The binder covers a patch near the C-terminus of an archaeal cytidylate kinase: an exposed strand, its flanking loops and the neighbouring helix. In the starting design, the fourth strand of the 64-residue minibinder pairs with that strand, while its helix lies against the target's. All structures and binding effects here are computed rather than measured, so they may be mistaken.

Target sequence: MIITIGGLPGTGTTTMSKLIAEKYNLKHVCAGFIFRDMAKEKNMTLQEFSKYAEEHPEIDKEIDKKQVELAKKGNIVLEGRLAAWMLKNNNINPTLSIWLRAPPMVRCERISERENEDINTALTKMINRENSEKKRYKEIYNIDIDDLSIYDIVIDSSTWNINGVFNIICEAIDNLENK

Starting binder sequence: MKIETKIYKSKNGKYYLEERTNLDTKKKVYILMSKDGNLKVEVSNGSEELKEFAFKTLKSFEEQ

Predicted starting complex, target first:
């Protein structure tokens, strides 16, 4: 079983990935965990390794390769905005690919509460970060992250209903397993 | 491009499911929506398993 869960910041992808991985006894993997493990292997702080990786583009390629290798073993929830695209570009068909979406103001409210900062500051930072990341994904990978056509299921919730979204995803997984 | 839309409503009136068929490609997309606008689930994989999931989910919402 190979599940991908993606979404922009503030959509609950990490929480949902953990819940799904626990329910179905799957390994939860994301690019950030791999990046942190590589920093530890090199005896670098995360900030030092971020600078190193900017000068060493092979690091991004190695992260992508490790995600693909782990997905080939199966029994995985692969979390990330590029997760489903990485599998598609490597001819791996996930059992289920999921994108979580929420209105920008809902996402901004979650981020501002977590970071304890003014909502207008959080909104500006969120928009700027998302535009910068979208540009890089297009330039580096030729990926438009707004193109959701690769996902099996897109869930848009304007209310924070973790249990409701979790139950929907579980129903989809259970229906595929009864095949 | 021609799109045919069929609408299925929950018995409690709170949810509905759109079955959208592209008549040129025969591909189907299922969109489950709450009438209050707070939930939308789009199912773009045309497999029978995910079609069944969409209808089962609509039916389960009748009990809520």
């Amino acid at each position: 079983m190979i599940i991908t869960i993606g979404g922009l910041p503030g959509t609950g992808t990490t929480t949902m990935s953990k819940l799904i991985a626990e329910k179905y006894n799957l390994k939860h993997v994301c690019a950030g965990f791999i990046f942190r493990d590589m920093a530890k292997e090199k005896n670098m702080t995360l900030q030092e390794f971020s600078k190193y990786a900017e000068e060493h583009p092979e690091i991004d390629k190695e992260i992508d390769k490790k995600q693909v290798e782990l997905a080939k073993k199966g029994n995985i929830v692969l979390e990330g905005r590029l997760a489903a695209w990485m599998l598609k570009n490597n001819n791996i068909n996930p059992t289920l690919s999921i994108w979580l979406r929420a209105p920008p103001m809902v996402r901004c409210e979650r981020i501002s509460e977590r970071e304890n900062e003014d909502i207008n500051t959080a909104l500006t930072k969120m928009i700027n970060r998302e535009n910068s990341e979208k540009k890089r994904y297009k330039e580096i990978y030729n990926i438009d992250i707004d193109d959701l056509s690769i996902y099996d299921i897109v869930i848009d919730s304007s209310t924070w209903n973790i249990n409701g979204v979790f139950n929907i995803i579980c129903e989809a997984i259970d229906n595929l397993e009864n095949k | 491009m021609k799109i045919e839309t069929k609408i299925y409503k929950s018995k409690n009136g709170k949810y509905y499911l759109e079955e959208r068929t592209n008549l040129d490609t025969k591909k189907k997309v299922y969109i489950l929506m709450s009438k209050d606008g707070n939930l939308k689930v789009e199912v773009s994989n045309g497999s029978e398993e995910l079609k069944e999931f969409a209808f089962k989910t609509l039916k389960s919402f009748e009990e809520q």

Below, residues numbered up to 64 are the binder's, and higher numbers are the target's. Each variant is built on and compared with the incumbent, the best design so far.

Do N45→K, E49→Q and L50→G make the binder bind better? N45 hydrogen-bonds to D152, E49 contacts N175, L176 and K179, and L50 rests against L96, D152 and L176. No, predicted binding is far worse. The variant finds no reliable pose, perhaps because glycine removes nonpolar bulk and loosens the helix.

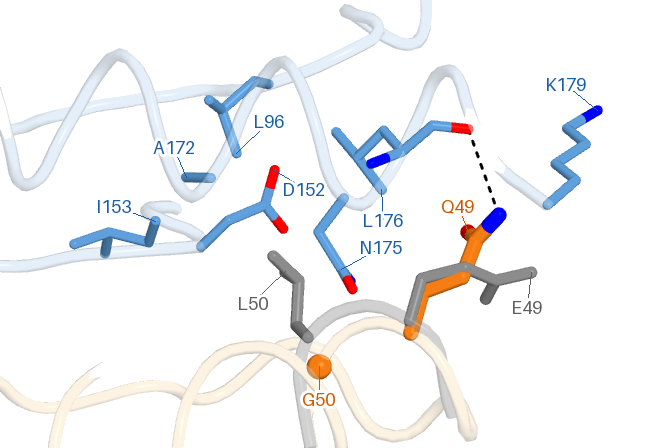
E49→Q and L50→G near L96, D152 and L176, with old side chains gray, new ones orange and target residues blue. Only one of the repeated predictions is pictured each time, with dashes for its possible hydrogen bonds; only those that persist from model to model count as bonds in the text.

Do N38→I and V43→D leave binding intact? N38 hydrogen-bonds to S158, while V43 grazes D152 and I153. No, they severely impair modelled binding. The placement becomes uncertain. Aspartate suits strands poorly and may repel D152, though either substitution could be responsible.

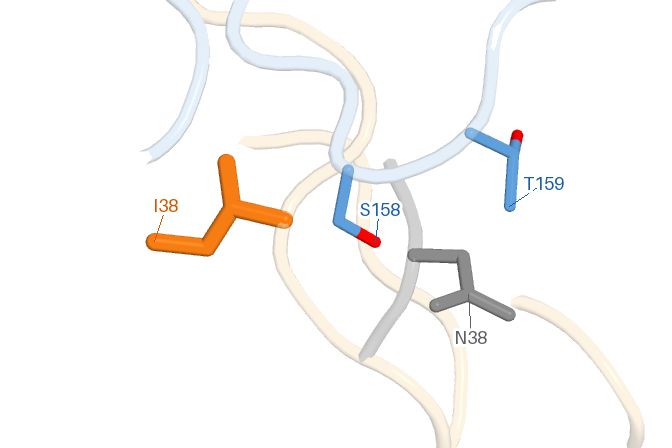
N38→I near S158 and T159, with the variant laid onto the incumbent's pose.

What's the verdict on N45→F and F53→I? N45 bonds to D152, and F53 spreads across I153, I168, E171, A172 and N175. Neutral: predicted binding is about the same, and the incumbent stays. The pose shifts, and F45 takes over I153 and I168, which I53 no longer reaches. One ring may be compensating for the other.

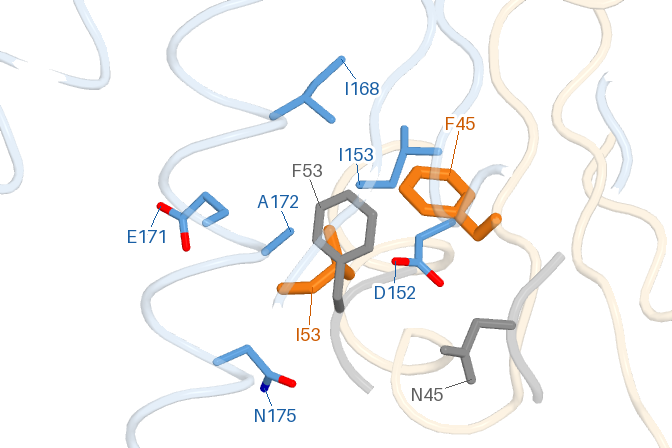
F53→I and N45→F beside I153, I168 and A172.

Do L39→R, V43→T, E52→D and F53→E improve binding? L39 and F53 both contact I168, while V43 brushes the target's strand and E52 brushes N175. No, computed binding falls sharply. No dependable pose emerges. Glutamate at 53 is a plausible culprit, putting charge against nonpolar residues and near E171.

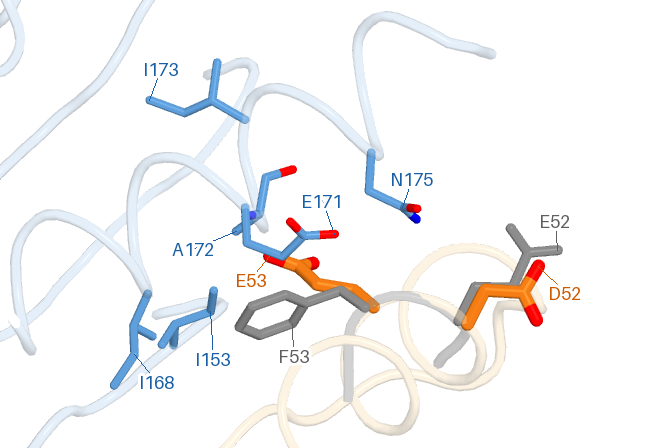
F53→E and E52→D near I168, E171 and N175, with the variant laid onto the incumbent's pose.

Does binding survive L39→P, S44→H and E49→A? L39 lies against I168, S44 pairs its backbone with D152, and E49 contacts N175, L176 and K179. Yes, and it is predicted to improve, making this the incumbent. H44 keeps the pairing and adds hydrogen bonds to the L148 and Y151 backbones, which may anchor this end of the strand. A49 retains L176, and P39 makes little contact. Elsewhere, E42 gains a salt bridge to R101, while N38 releases S158.

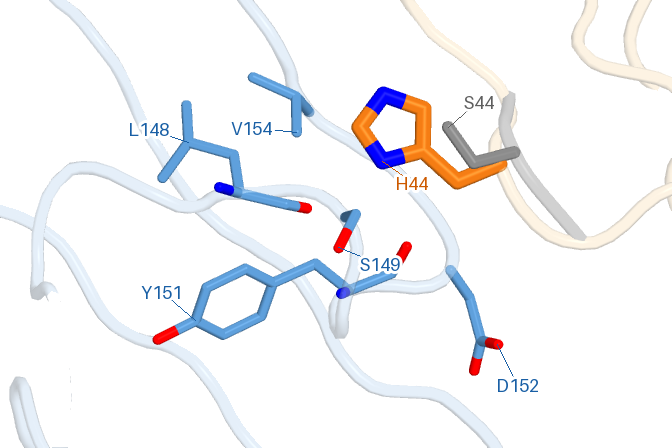
S44→H beside L148, Y151 and D152.

What's the verdict on V41→L and K56→R? V41 lightly touches I153, V154 and I168, while K56 bonds to E171 and N175. Neutral, with expected binding essentially unchanged and neither substitution kept. L41 still only skims the target and R56 repeats lysine's interactions, so the extra bulk seems to add little.

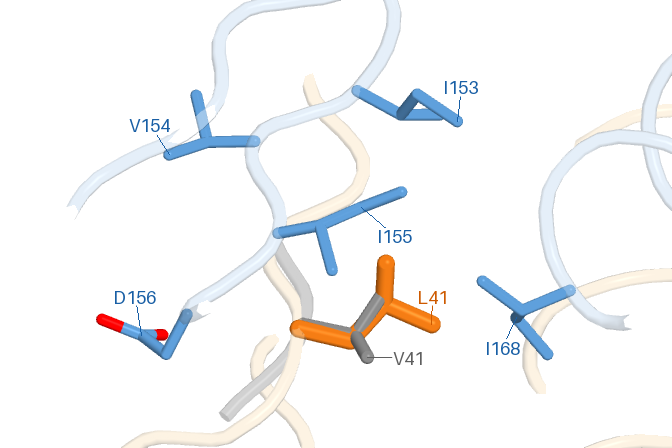
V41→L near I153, I155 and I168.

Do E42→A and Q64→L strengthen binding? E42 forms a salt bridge with R101 and pairs with and leans on V154, while Q64 grazes W160. No, the prediction is much weaker binding. A42 keeps only the backbone pairing, and L64 remains peripheral. The lost contacts need not be the whole explanation, since alanine is also a poor strand former.

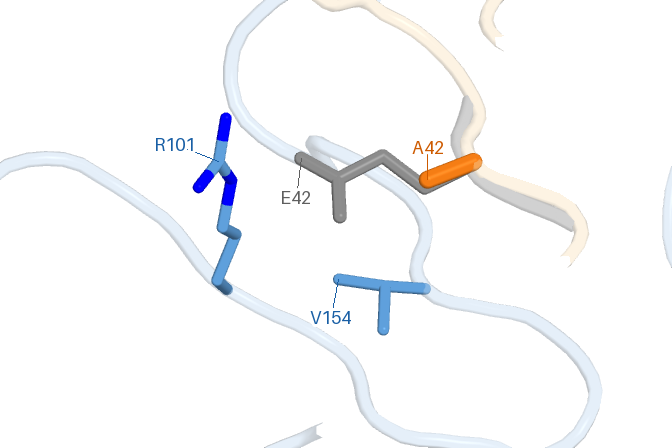
E42→A beside R101 and V154.

Do K40→L and E42→T leave binding intact? K40 pairs with D156 and rests on T159, and E42 holds R101 and V154. Yes, and modelled binding improves, so both are carried forward. Backbone pairing persists, but T42, like A42, lacks the salt bridge, which therefore appears dispensable. No added contact explains the gain. Branched threonine may favor the strand, and leucine may help by removing positive charge near R101.

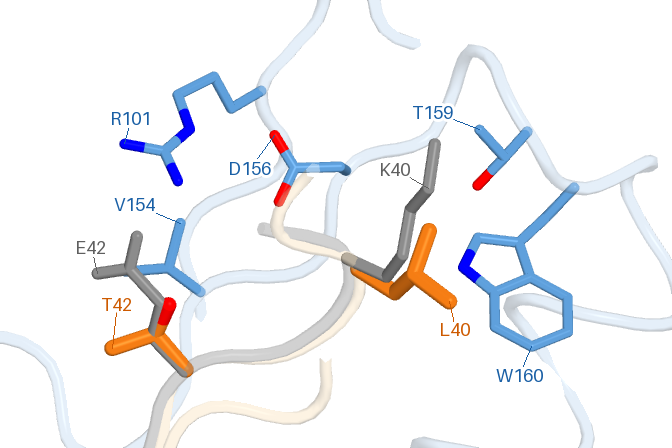
K40→L and E42→T near R101, V154, D156 and T159.

What's the verdict on A49→N, F53→Y, K56→T and T57→Y? A49 touches L176 and K179, F53 lies between the target's strand and helix, K56 bonds to N175, and T57 grazes I168. Unfavorable, with far weaker predicted binding. N49 loses L176, T56 loses steady contact, and Y53 trades packing against I168 for a bond to its backbone. Y57 reaches I168 and E171, apparently without making up the losses.

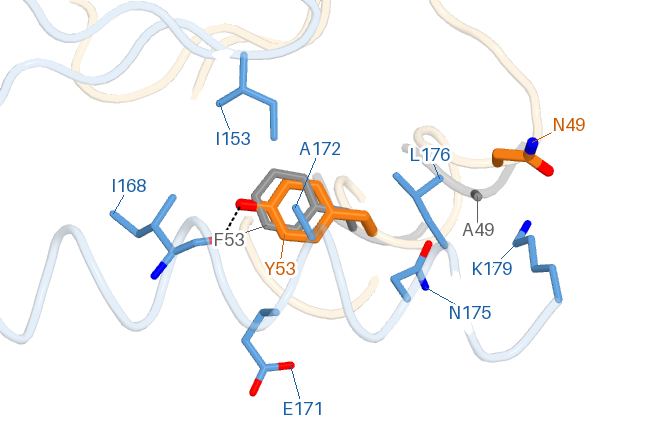
F53→Y and A49→N near I168, N175, L176 and K179.

Do I7→T, N38→K, V41→I and F61→M make the binder bind better? I7 and N38 have no steady target contact, V41 skims W160 and I168, and F61 rests on W160. Yes, computed binding goes up, and this becomes the incumbent. K38 forms a salt bridge with D156, I41 settles against W160 and I168, and both M61 and L40 contact W160. T7 stays off the interface. Charge pairing and fuller nonpolar packing could each contribute.

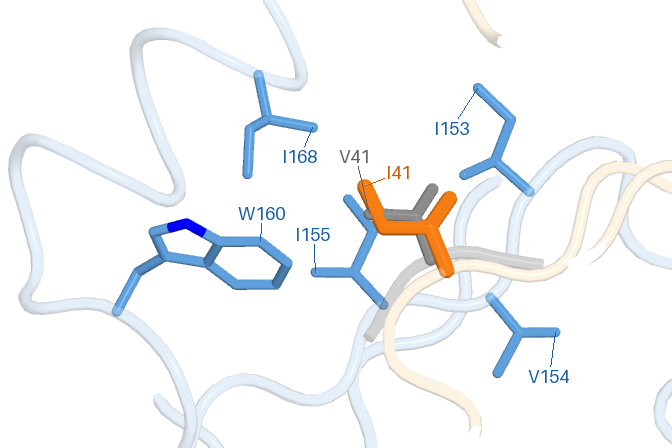
V41→I beside W160 and I168.

Does binding withstand L40→E, L50→A and E52→D? L40 covers T159 and W160, L50 meets L96, A172 and L176, and E52 forms a salt bridge with K179. No, it is predicted to suffer greatly. E40 bonds to T159 but leaves W160 and brings negative charge close to D156. A50 and D52 lose steady contact, probably because they are too short.

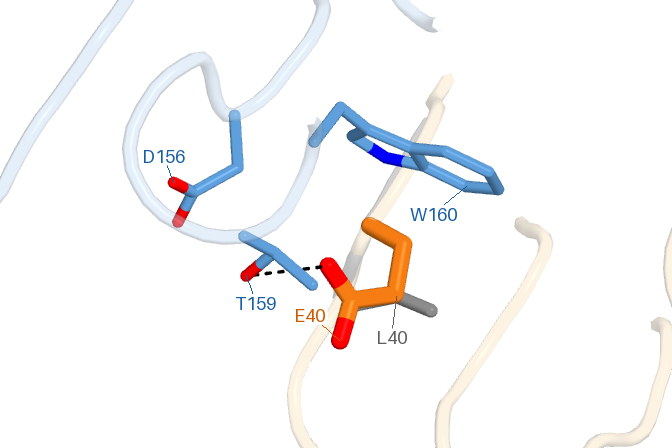
L40→E near D156, T159 and W160.

What's the verdict on I41→V, H44→W and A49→E? I41 contacts W160 and I168, H44 bonds to the L148 and Y151 backbones, and A49 touches L176 and K179. Unfavorable: modelled binding weakens. V41 makes only glancing contact, W44 lies against L148 and S149 without histidine's side-chain bonds, and E49 meets N175 and L176. Undoing features of earlier gains likely explains the decline.

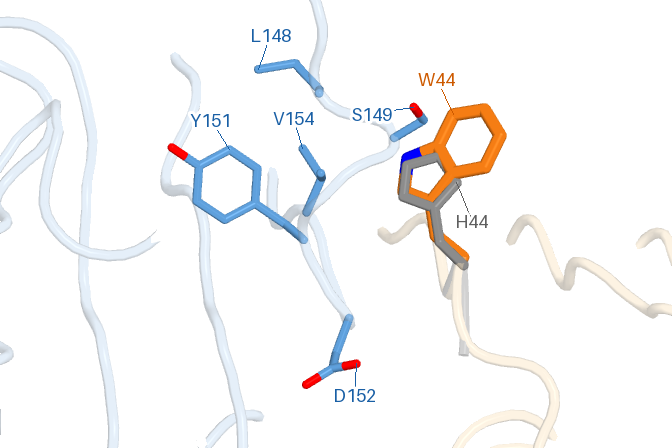
H44→W beside L148, S149 and Y151.

Do A49→S and F53→Y improve binding? A49 sits by L176 and K179, and F53's ring contacts include I168. No, the variant is expected to bind worse. S49 keeps L176 and gains a backbone bond to N175, while Y53 again swaps I168 packing for a hydrogen bond. Added polarity may suit this largely nonpolar surface poorly.

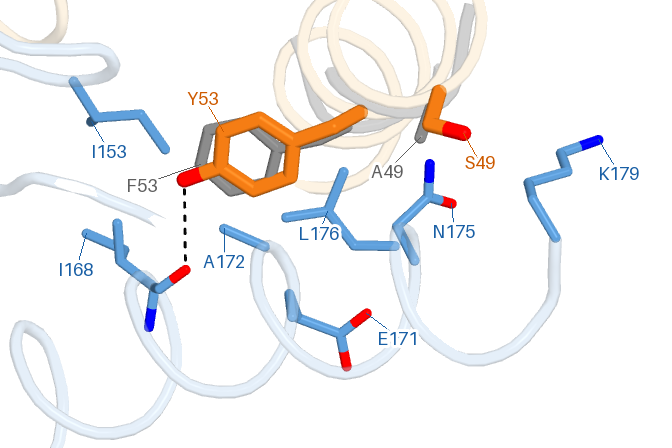
F53→Y and A49→S near I168, N175 and L176.

Do F53→S, K56→L and M61→F leave binding intact? F53 spans I153 and the target's helix, K56 bonds to N175, and M61 rests on W160. No, they badly impair predicted binding. S53 manages only a bond to N175, L56 leans on E171, and F61 keeps W160. Losing the ring at 53 without a replacement is the likeliest cause, though K38's salt bridge also disappears.

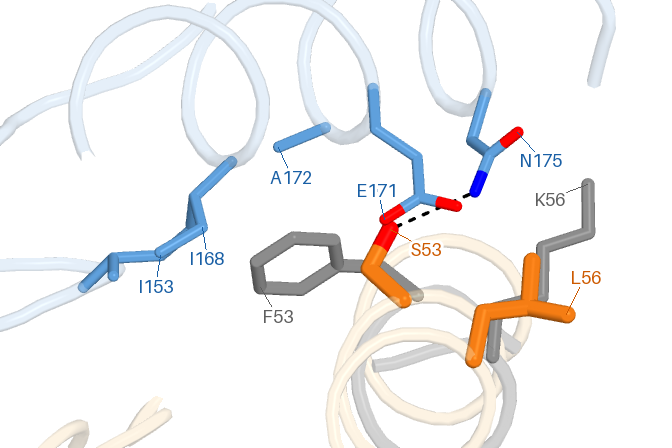
F53→S and K56→L near I153, I168, E171 and N175.

What's the verdict on L40→M, N45→H, A49→L and L50→E? L40 contacts T159 and W160, N45 bonds to D152, and A49 and L50 both meet L176. Unfavorable, with much weaker computed binding. M40, H45 and L49 largely preserve their contacts, but E50 gives up nonpolar packing and sits near the like-charged D152, making it the main suspect. K38 also loses D156.

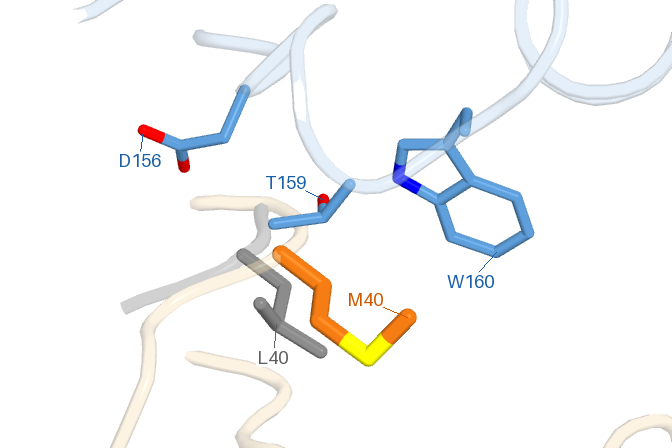
L40→M beside D156, T159 and W160.

Do K38→E, L40→A and A49→R strengthen binding? K38 engages D156, L40 covers T159 and W160, and A49 touches L176 and K179. No, predicted binding is far worse. E38 loses steady contact, A40 retains its neighbours with less bulk, and R49 bonds to T95 and D152. Reversing the charge near D156 may outweigh those new bonds.

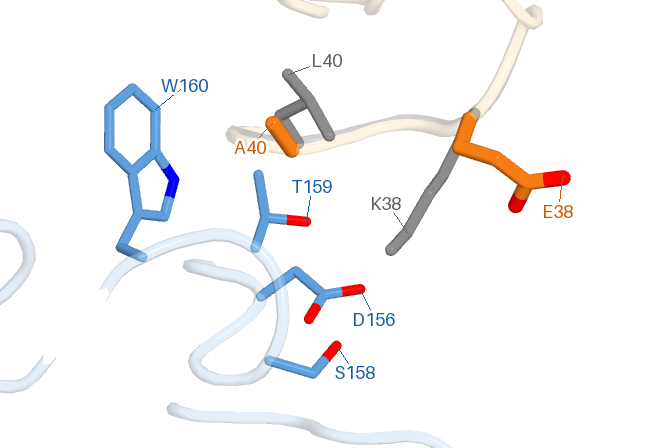
L40→A and K38→E near D156, T159 and W160.

Does binding survive P39→N, N45→V, L50→I and K56→I? P39 grazes R101 and D156, N45 bonds to D152, L50 meets L96, A172 and L176, and K56 bonds to N175. Not fully: modelled binding is weaker. N39 gains a bond to R101, but V45 loses contact, I50 moves to I153, and I56 merely leans on E171. K38 also releases D156, so scattered losses probably add up.

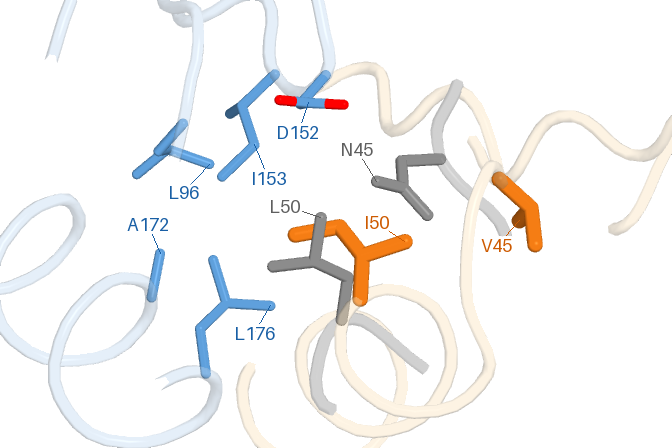
L50→I and N45→V near L96, D152, I153 and L176.

The best design overall carries I7→T, N38→K, L39→P, K40→L, V41→I, E42→T, S44→H, E49→A and F61→M. It has a confidently modelled interface and is predicted to bind far better than the start.

Final binder sequence: MKIETKTYKSKNGKYYLEERTNLDTKKKVYILMSKDGKPLITVHNGSEALKEFAFKTLKSMEEQ

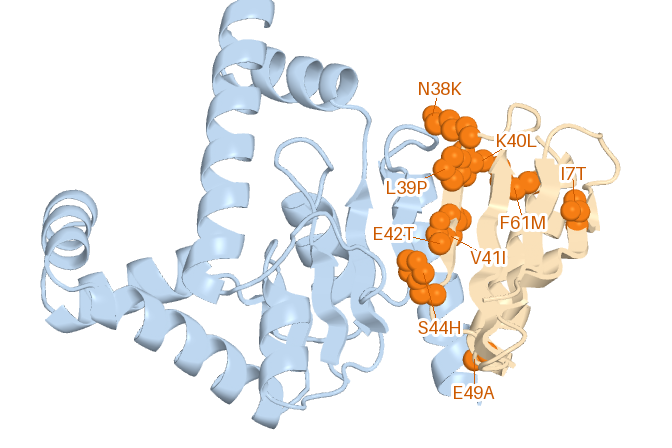
The final complex, with the target pale blue, the binder pale orange and side chains that differ from the start as orange spheres.

The predictions favor a binder whose backbone at 40, 42 and 44 pairs with the target's D156, V154 and D152, with threonine at 42. Nonpolar side chains supply the packing: L40, I41 and M61 around W160, F53 across I153, I168 and A172, and L50 with a small A49 against L176. Polar residues suit the rim, with K38 at D156, H44 at the L148 and Y151 backbones, N45 at D152, E52 at K179 and K56 at N175.

The predictions disfavor acidic residues at 38, 40, 43 and 50, near the target's aspartates, along with small side chains at 50 and polar ones at 53. Because substitutions come in groups, these preferences are inferences, but extra hydrogen bonds repeatedly fail to rescue variants that give up nonpolar packing.